# Mutating a minibinder against a plant ACT-like domain

The surface covered by this binder combines a helix, the edge of a β-strand and neighboring loops. It offers hydrophobic side chains, charged groups and exposed backbone. The target is an ACT-like domain-containing bHLH transcription factor from flowering plants, and its partner is a 65-residue helical minibinder.

Target sequence: MVSREHKKAGLREQLQLLRSVTHSNAVDKTSILGDAARYIEELKQKVVKLNQEIAHAQSAVKQTTMPKVTVQTLGTGFLIKVVSIKNMPGLLVSVLEAFEELGLHVLEARASCADSFRLEAVGGENQETYVDAHLVKEAVLQAIRKCSEQD

Starting binder: MVSEKKKKAFEEILEIILEILEEKDPEKGKKIKILIKRFLKKVTIESEEDQENLEKQILDFVKNN

The predicted pose of the binder on its target:
């Protein structure tokens, strides 16, 4: 069991740690504790602000969770843009499988996956099927729905 | 340069994981392997953060299937 002398030495070490963590320049116990209380209040305010930011982001996600798919015809193919706030496992592969089922092959692509999933792909037609922009859009949307339901 | 080393390490890990997927489901795994490899050759990624996140998404997909 720890003696009173060891407890006092441990308290001094804890006070020094508290000074360091709270960036206090004080040397006496009362001032160190006062600086720590102020630092704790600052952290509480940051947590409140962060929780508000999270709540706003969550509300925006609920209102805009529908994936956006646009398809534009190019002279020799399609420009396909996919934007999804939900970064679902398998979303990329599901979209690529939809392209393969339509007989489209990716000629060029740009991808961004920071806060949301974004894919811009140029897809060319194979000679096997005629495909229009509406069919491509619906196939990609269905692939995204299928991915969401399986997860 | 650091990005290049991470990219090579990711490609090595991905190859191993894709082989495991192909062993588990030879037809689906082979198709997915081809699709992913073709896409990676054609994609332009604008930042190192985007590359790391995209690589993680592909890896998580392969691990969960």
């Amino acid at each position: 069991m720890v003696s009173r002398e060891h407890k006092k030495a441990g308290l001094r070490e804890q006070l020094q740690l508290l000074r360091s963590v709270t960036h206090s320049n004080a040397v006496d116990k009362t001032s160190i504790l006062g600086d720590a209380a102020r630092y704790i209040e600052e952290l509480k305010q940051k947590v409140v602000k962060l929780n508000q930011e999270i709540a706003h982001a969550q509300s925006a996600v609920k209102q805009t969770t529908m994936p956006k798919v646009t398809v534009q015809t190019l002279g020799t193919g399609f420009l396909i843009k996919v934007v999804s706030i939900k970064n679902m496992p398998g979303l990329l592969v599901s979209v690529l499988e939809a392209f393969e089922e339509l007989g489209l092959h990716v000629l060029e692509a740009r991808a961004s996956c920071a806060d949301s999933f974004r894919l811009e792909a140029v897809g060319g037609e194979n000679q096997e099927t005629y495909v229009d922009a509406h069919l491509v859009k619906e196939a990609v949307l269905q692939a995204i729905r299928k991915c969401s339901e399986q997860d | 340069m650091v990005s290049e080393k991470k990219k090579k390490a990711f490609e090595e890990i991905l190859e191993i994981i894709l082989e495991i997927l192909e062993e588990k489901d030879p037809e689906k795994g082979k198709k997915i392997k081809i699709l992913i490899k073709r896409f990676l050759k054609k994609v332009t990624i604008e930042s190192e953060e985007d590359q790391e996140n995209l690589e993680k998404q592909i890896l998580d997909f392969v691990k969960n299937n």

All structures here are models, so every effect on binding is a prediction and not a measurement.

Each candidate is compared with the reference, the best design so far, beginning with the starting binder. All mutations are in the binder, and residues numbered above 65 belong to the target.

## L35F and E46I

The calculation strongly disfavors L35F with E46I. In the reference, L35 of helix 2 lies against target E97 and E100, while loop residue E46 forms a salt bridge with target R110. Isoleucine cannot pair charges, and phenylalanine may be too bulky. The candidate has no reliable docking, however, so these explanations remain inferences.

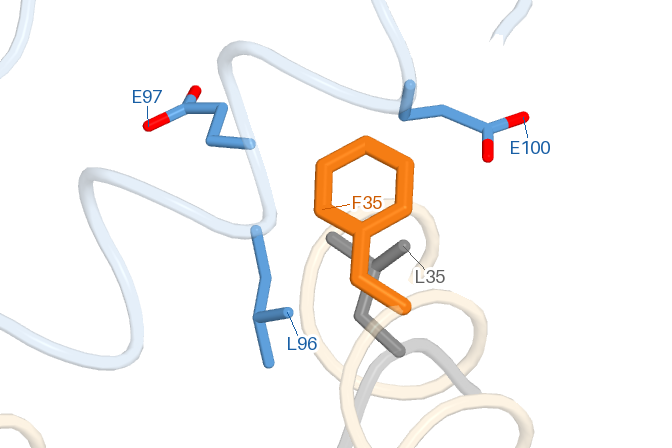
L35F beside target L96, E97 and E100, with the old side chain gray, the new one orange and target residues blue. Here and below, any dashes link polar atoms that lie close in one sampled model; only those that persist from model to model count as bonds in the text.

## D50L and F61E

With D50L and F61E, the candidate ranks far worse. In helix 3, D50 hydrogen-bonds to target S112 and the C113 backbone, and F61 covers G90 and V93. Leucine lacks the polar group for the first role, while glutamate brings charge to a nonpolar patch. Either could explain why the binder's placement becomes uncertain.

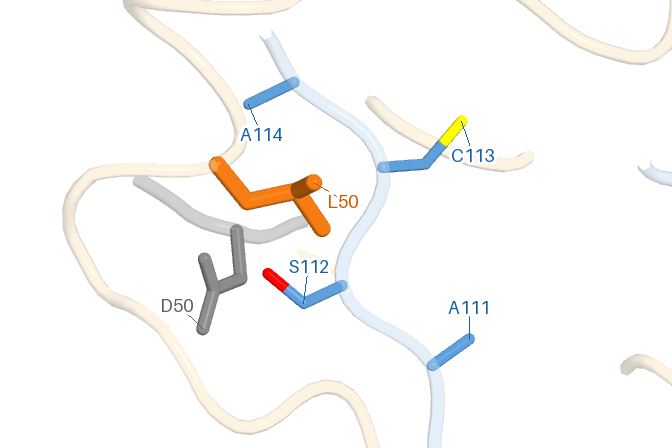
D50L with target A111, S112, C113 and A114.

## K42P and N53D

K42P and N53D come out far behind in the prediction. K42 rests against target V106 and L107 and shares a backbone hydrogen bond with A109. Proline has no amide hydrogen and may distort this end of helix 2. Aspartate, in turn, lacks the side-chain donor that N53 offers the target's C113 backbone. No dependable complex emerges.

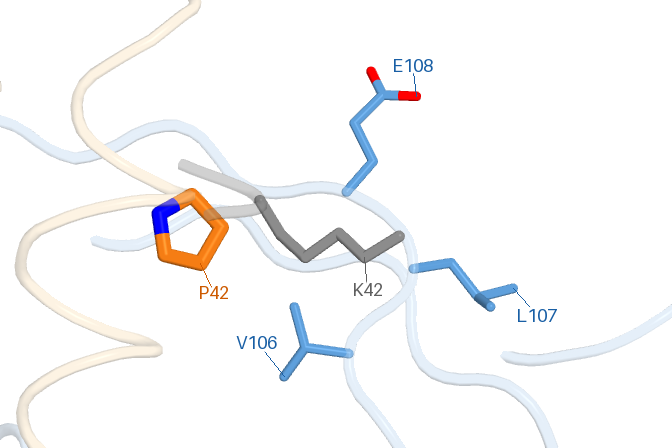
K42P laid onto the reference pose, near target V106, L107 and E108.

## R38H, F39R and N53F

The modelled interface deteriorates sharply with R38H, F39R and N53F, leaving the binder's position unresolved. R38 only grazes target E100, but F39 sits among L92, L96, A109 and L119, where a charged arginine would probably be costly. N53F also removes the hydrogen-bonding group facing C113, so no single mutation can be blamed.

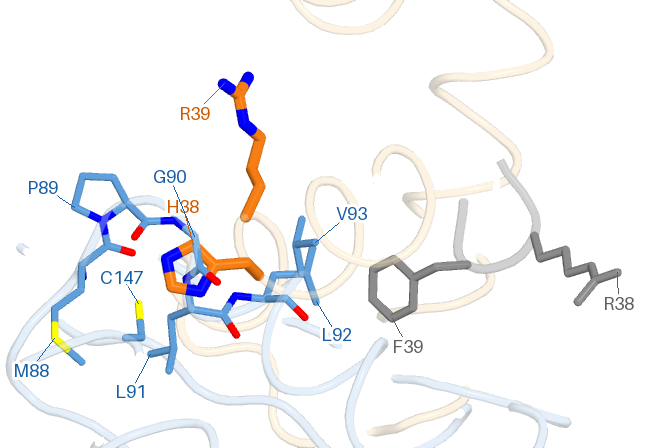
F39R and R38H laid onto the reference pose, with target residues including L91, L92 and V93.

## L35E and D50G

Together, L35E and D50G are predicted to diminish binding greatly. Glutamate would face the like charges of target E97 and E100. Glycine removes the side chain that bonds to S112 and C113 and may loosen helix 3. The model settles on no trustworthy arrangement in which to check either idea.

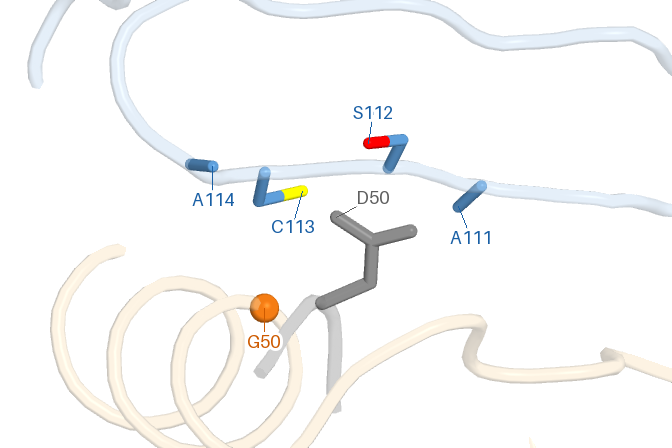
D50G with target A111, S112, C113 and A114.

## L35I, I36A and K42F

The combination of L35I, I36A and K42F ranks worse. All lie in helix 2. Isoleucine reshapes the side chain facing target E97 and E100, alanine shortens the one touching V93, and phenylalanine puts a rigid ring where lysine follows V106 and L107. The docking is doubtful, and the individual effects cannot be separated.

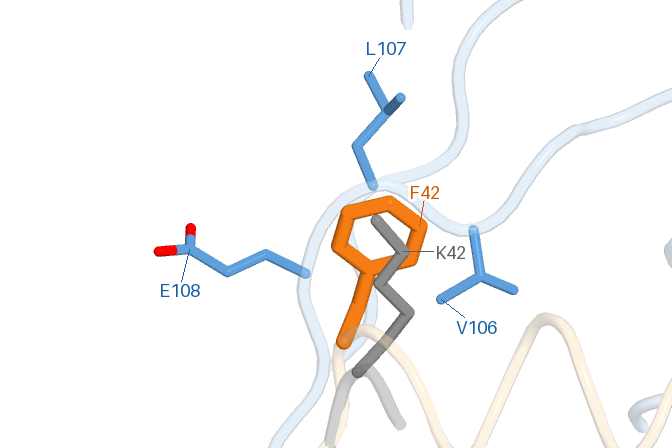
K42F near target V106, L107 and E108.

## N53G

N53G is favored by the calculation and becomes the reference. Asparagine's hydrogen bond to the target's C113 backbone disappears, and glycine only brushes C113 and A114. Elsewhere, binder Q57 gains a bond to the L91 backbone and I32 reaches E97, while D50 loses its bond to C113 and I58 leaves L92.

Removing the side chain may let helix 3 settle differently. That would fit the earlier aspartate and phenylalanine results, although both involved other mutations.

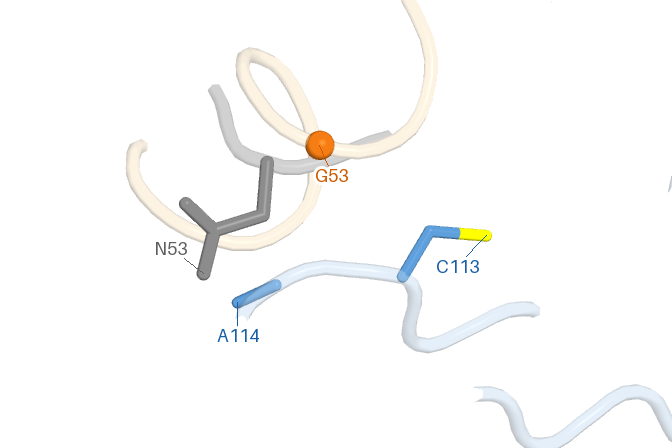
N53G beside target C113 and A114.

## F61Y and N64L

Adding F61Y and N64L improves the modelled interface, and both are carried forward. Tyrosine keeps the ring against target V93 and adds a hydrogen bond to E97. Leucine makes nonpolar contact with P89, which asparagine scarcely reached. Binder Q57 also meets G90, though R38 loses a salt bridge with E100. Either mutation, or both, may supply the gain.

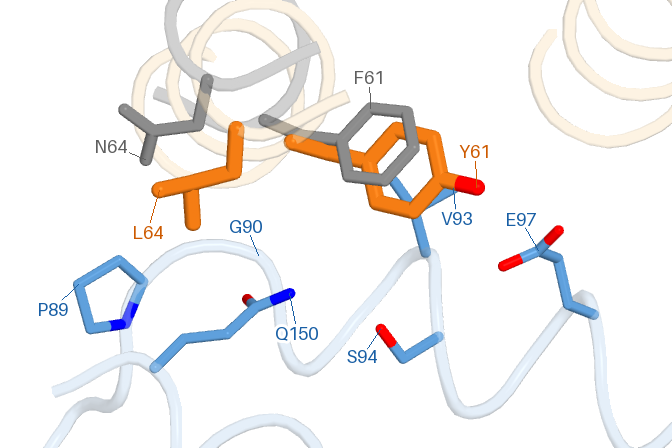
F61Y and N64L with target residues including P89, V93 and E97.

## L35I, K42R and V43E

L35I, K42R and V43E fall far behind in the prediction, with no credible docking. The mutations at 35 and 42 preserve chemical character but alter shape. V43E replaces a small hydrophobic contact with target A109 and R110 by a charge, which might disturb the adjacent backbone pairing.

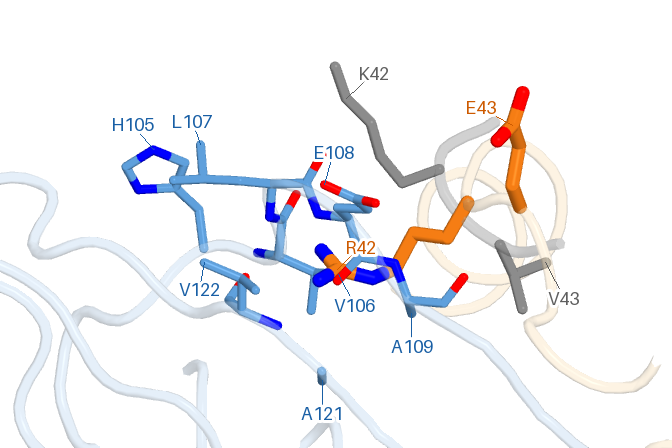
K42R and V43E laid onto the reference pose, along target H105 through A109.

## L35I, F39H and D50Q

This candidate, carrying L35I, F39H and D50Q, ranks far worse. Histidine bonds to target E100 and the V106 backbone but abandons phenylalanine's contacts with L92, A109 and L119. Glutamine trades the S112 hydrogen bond for bonds to the C113 and A114 backbone. I35 touches L96 in place of E100, and binder I32 and I36 leave V93.

Binder K31 and R38 gain salt bridges, yet the new polar contacts apparently cannot repay the lost hydrophobic ones.

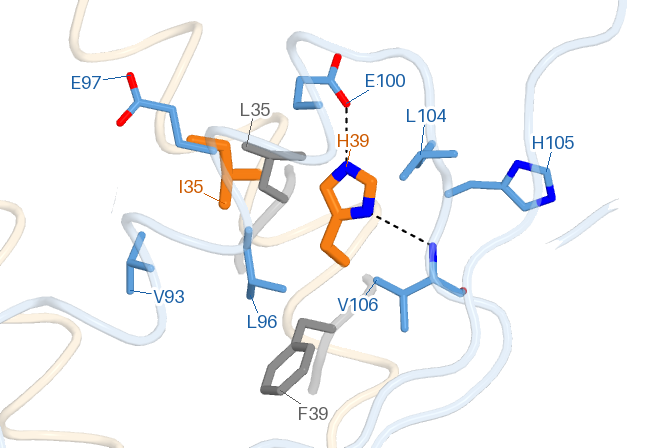
F39H and L35I with target residues including L96, E97, E100 and V106.

## L35I and L54I

Pairing L35I with L54I is predicted to boost binding, and both enter the reference. I35 retains target E97 and E100 and adds L96. In helix 3, I54 retains L92 and adds C113. The R38 salt bridge with E100 returns, while binder F39 loses V106 and I45 loses A111.

Branching nearer the backbone may give a closer fit. Since L35I also appears in losing candidates, its own contribution remains unknown.

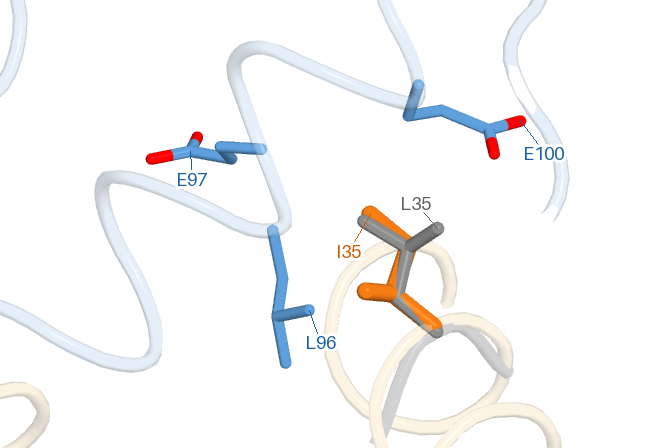
L35I against target L96, E97 and E100.

## I58Q, D60F and Y61K

I58Q, D60F and Y61K are heavily disfavored by the calculation. In the reference, I58 and Y61 cover target V93, and D60 adjoins P89. Glutamine and lysine would make the cover over V93 polar, a loss that a new ring near P89 may not offset. The binding geometry is too uncertain to confirm this.

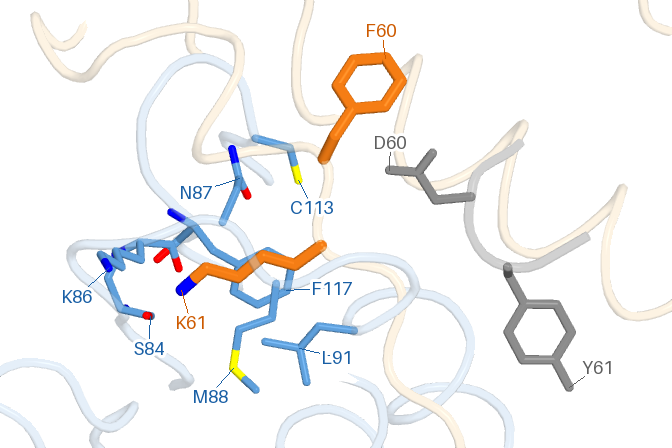
Y61K and D60F laid onto the reference pose, with target residues including K86, N87 and M88.

## V2P, I13R and T44H

With V2P, I13R and T44H, the candidate comes out ahead in the prediction, and all three are kept. H44 preserves the loop's backbone bonds with target A109 and A111, while also lying against R110 and hydrogen-bonding to it. Binder I36 loses V93.

Positions 2 and 13 make no lasting target contact before or after. Histidine offers the visible explanation, but the other mutations could act through the binder's fold.

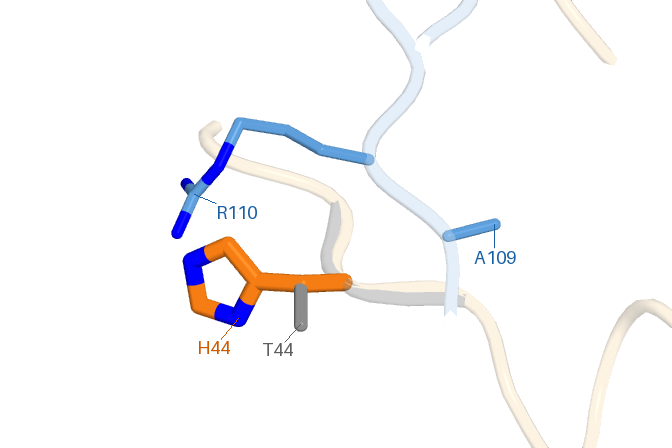
T44H beside target A109 and R110.

## E46W and Q57T

E46W and Q57T make the modelled interface deteriorate markedly. Tryptophan touches target R110 but forfeits the salt bridge. Q57 bonds to the backbone of M88, G90, L91 and L92, whereas the shorter threonine bonds only to N87. Binder D50 also loses a bond to A114. Glutamine's reach and its ability to both donate and accept probably suit this site.

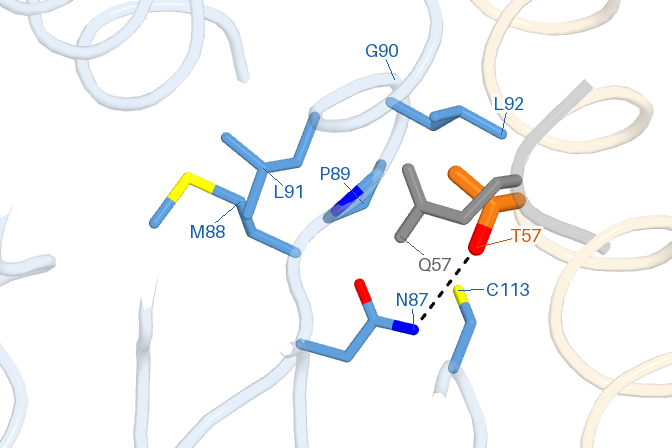
Q57T with target N87 through L92 and C113.

## I32V and Q57R

Predicted binding diminishes with I32V and Q57R. The smaller valine, in helix 2, keeps target V93 but loses E97. Arginine leaves glutamine's site to bond with the C113 and D115 backbone and lie against F117, and binder D50 loses its S112 bond. As with threonine, substitute contacts seem not to replace glutamine's network.

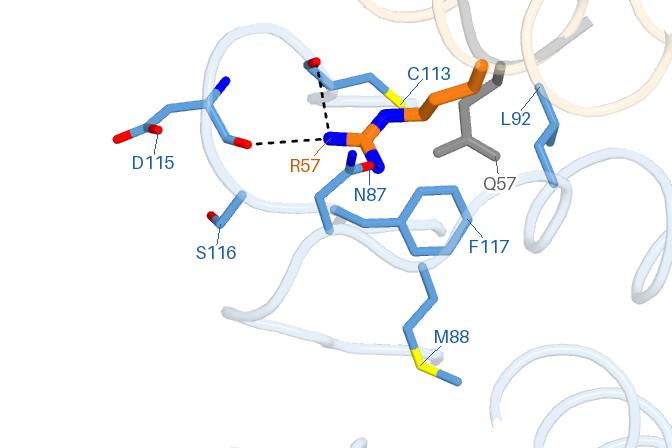
Q57R with target residues including M88, L92, C113, D115 and F117.

## E49D, D50P and I54M

The set E49D, D50P and I54M ranks much worse. D49 takes over the bonds to the target's C113 and A114 backbone, but P50 merely touches A114, and the S112 hydrogen bond is gone. M54 retains L92 while losing C113, and binder H44 no longer lies against R110. Proline may also strain helix 3.

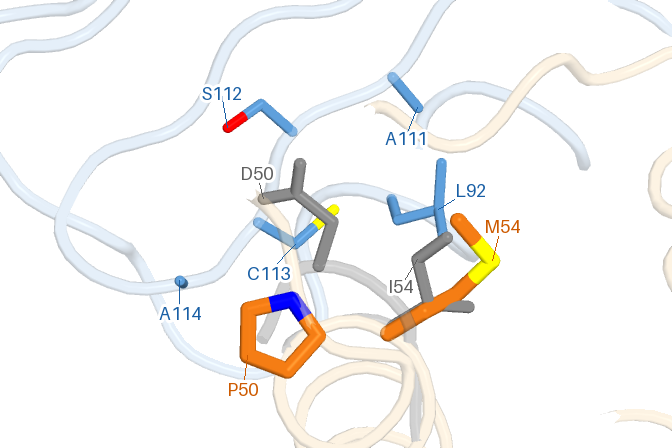
D50P and I54M with target L92 and A111 through A114.

## The final design

The best design carries V2P, I13R, L35I, T44H, N53G, L54I, F61Y and N64L. It ranks far better than the start, with a confidently predicted interface.

Final sequence: MPSEKKKKAFEERLEIILEILEEKDPEKGKKIKIIIKRFLKKVHIESEEDQEGIEKQILDYVKLN

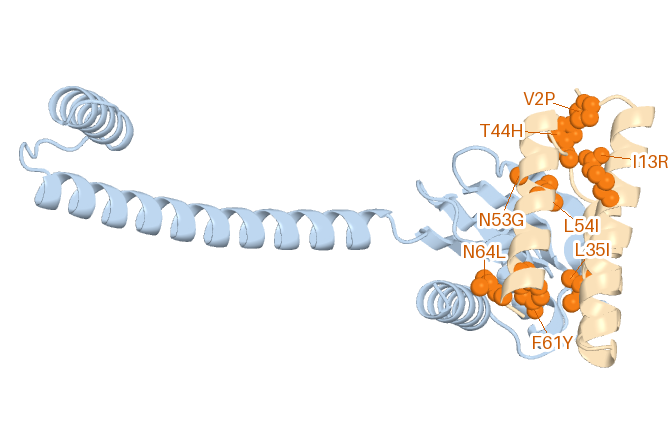
The final complex, with the target pale blue, the binder pale orange and side chains that differ from the start as orange spheres.

## What this target wants from a binder

The predictions favor a hydrophobic center: F39 among target L92, L96, A109 and L119, supported by isoleucines at binder positions 32, 35, 54 and 58. Tyrosine at 61 covers V93 while bonding to E97, and leucine at 64 meets P89.

Around this center, they favor well-placed polar groups. The backbone of binder residues 42 and 44 pairs with the target strand, H44 and E46 engage R110, and R38 pairs with E100. D50 bonds to S112 through A114, and Q57 to the backbone around G90. Position 53 fares best as glycine among the residues tried.

The calculations discourage charged or polar replacements at 39 and 58, losing the ring at 61, proline at 42 or 50, and replacing E46, D50 or Q57. These cautions come from combined mutations, so they are less certain for any single position.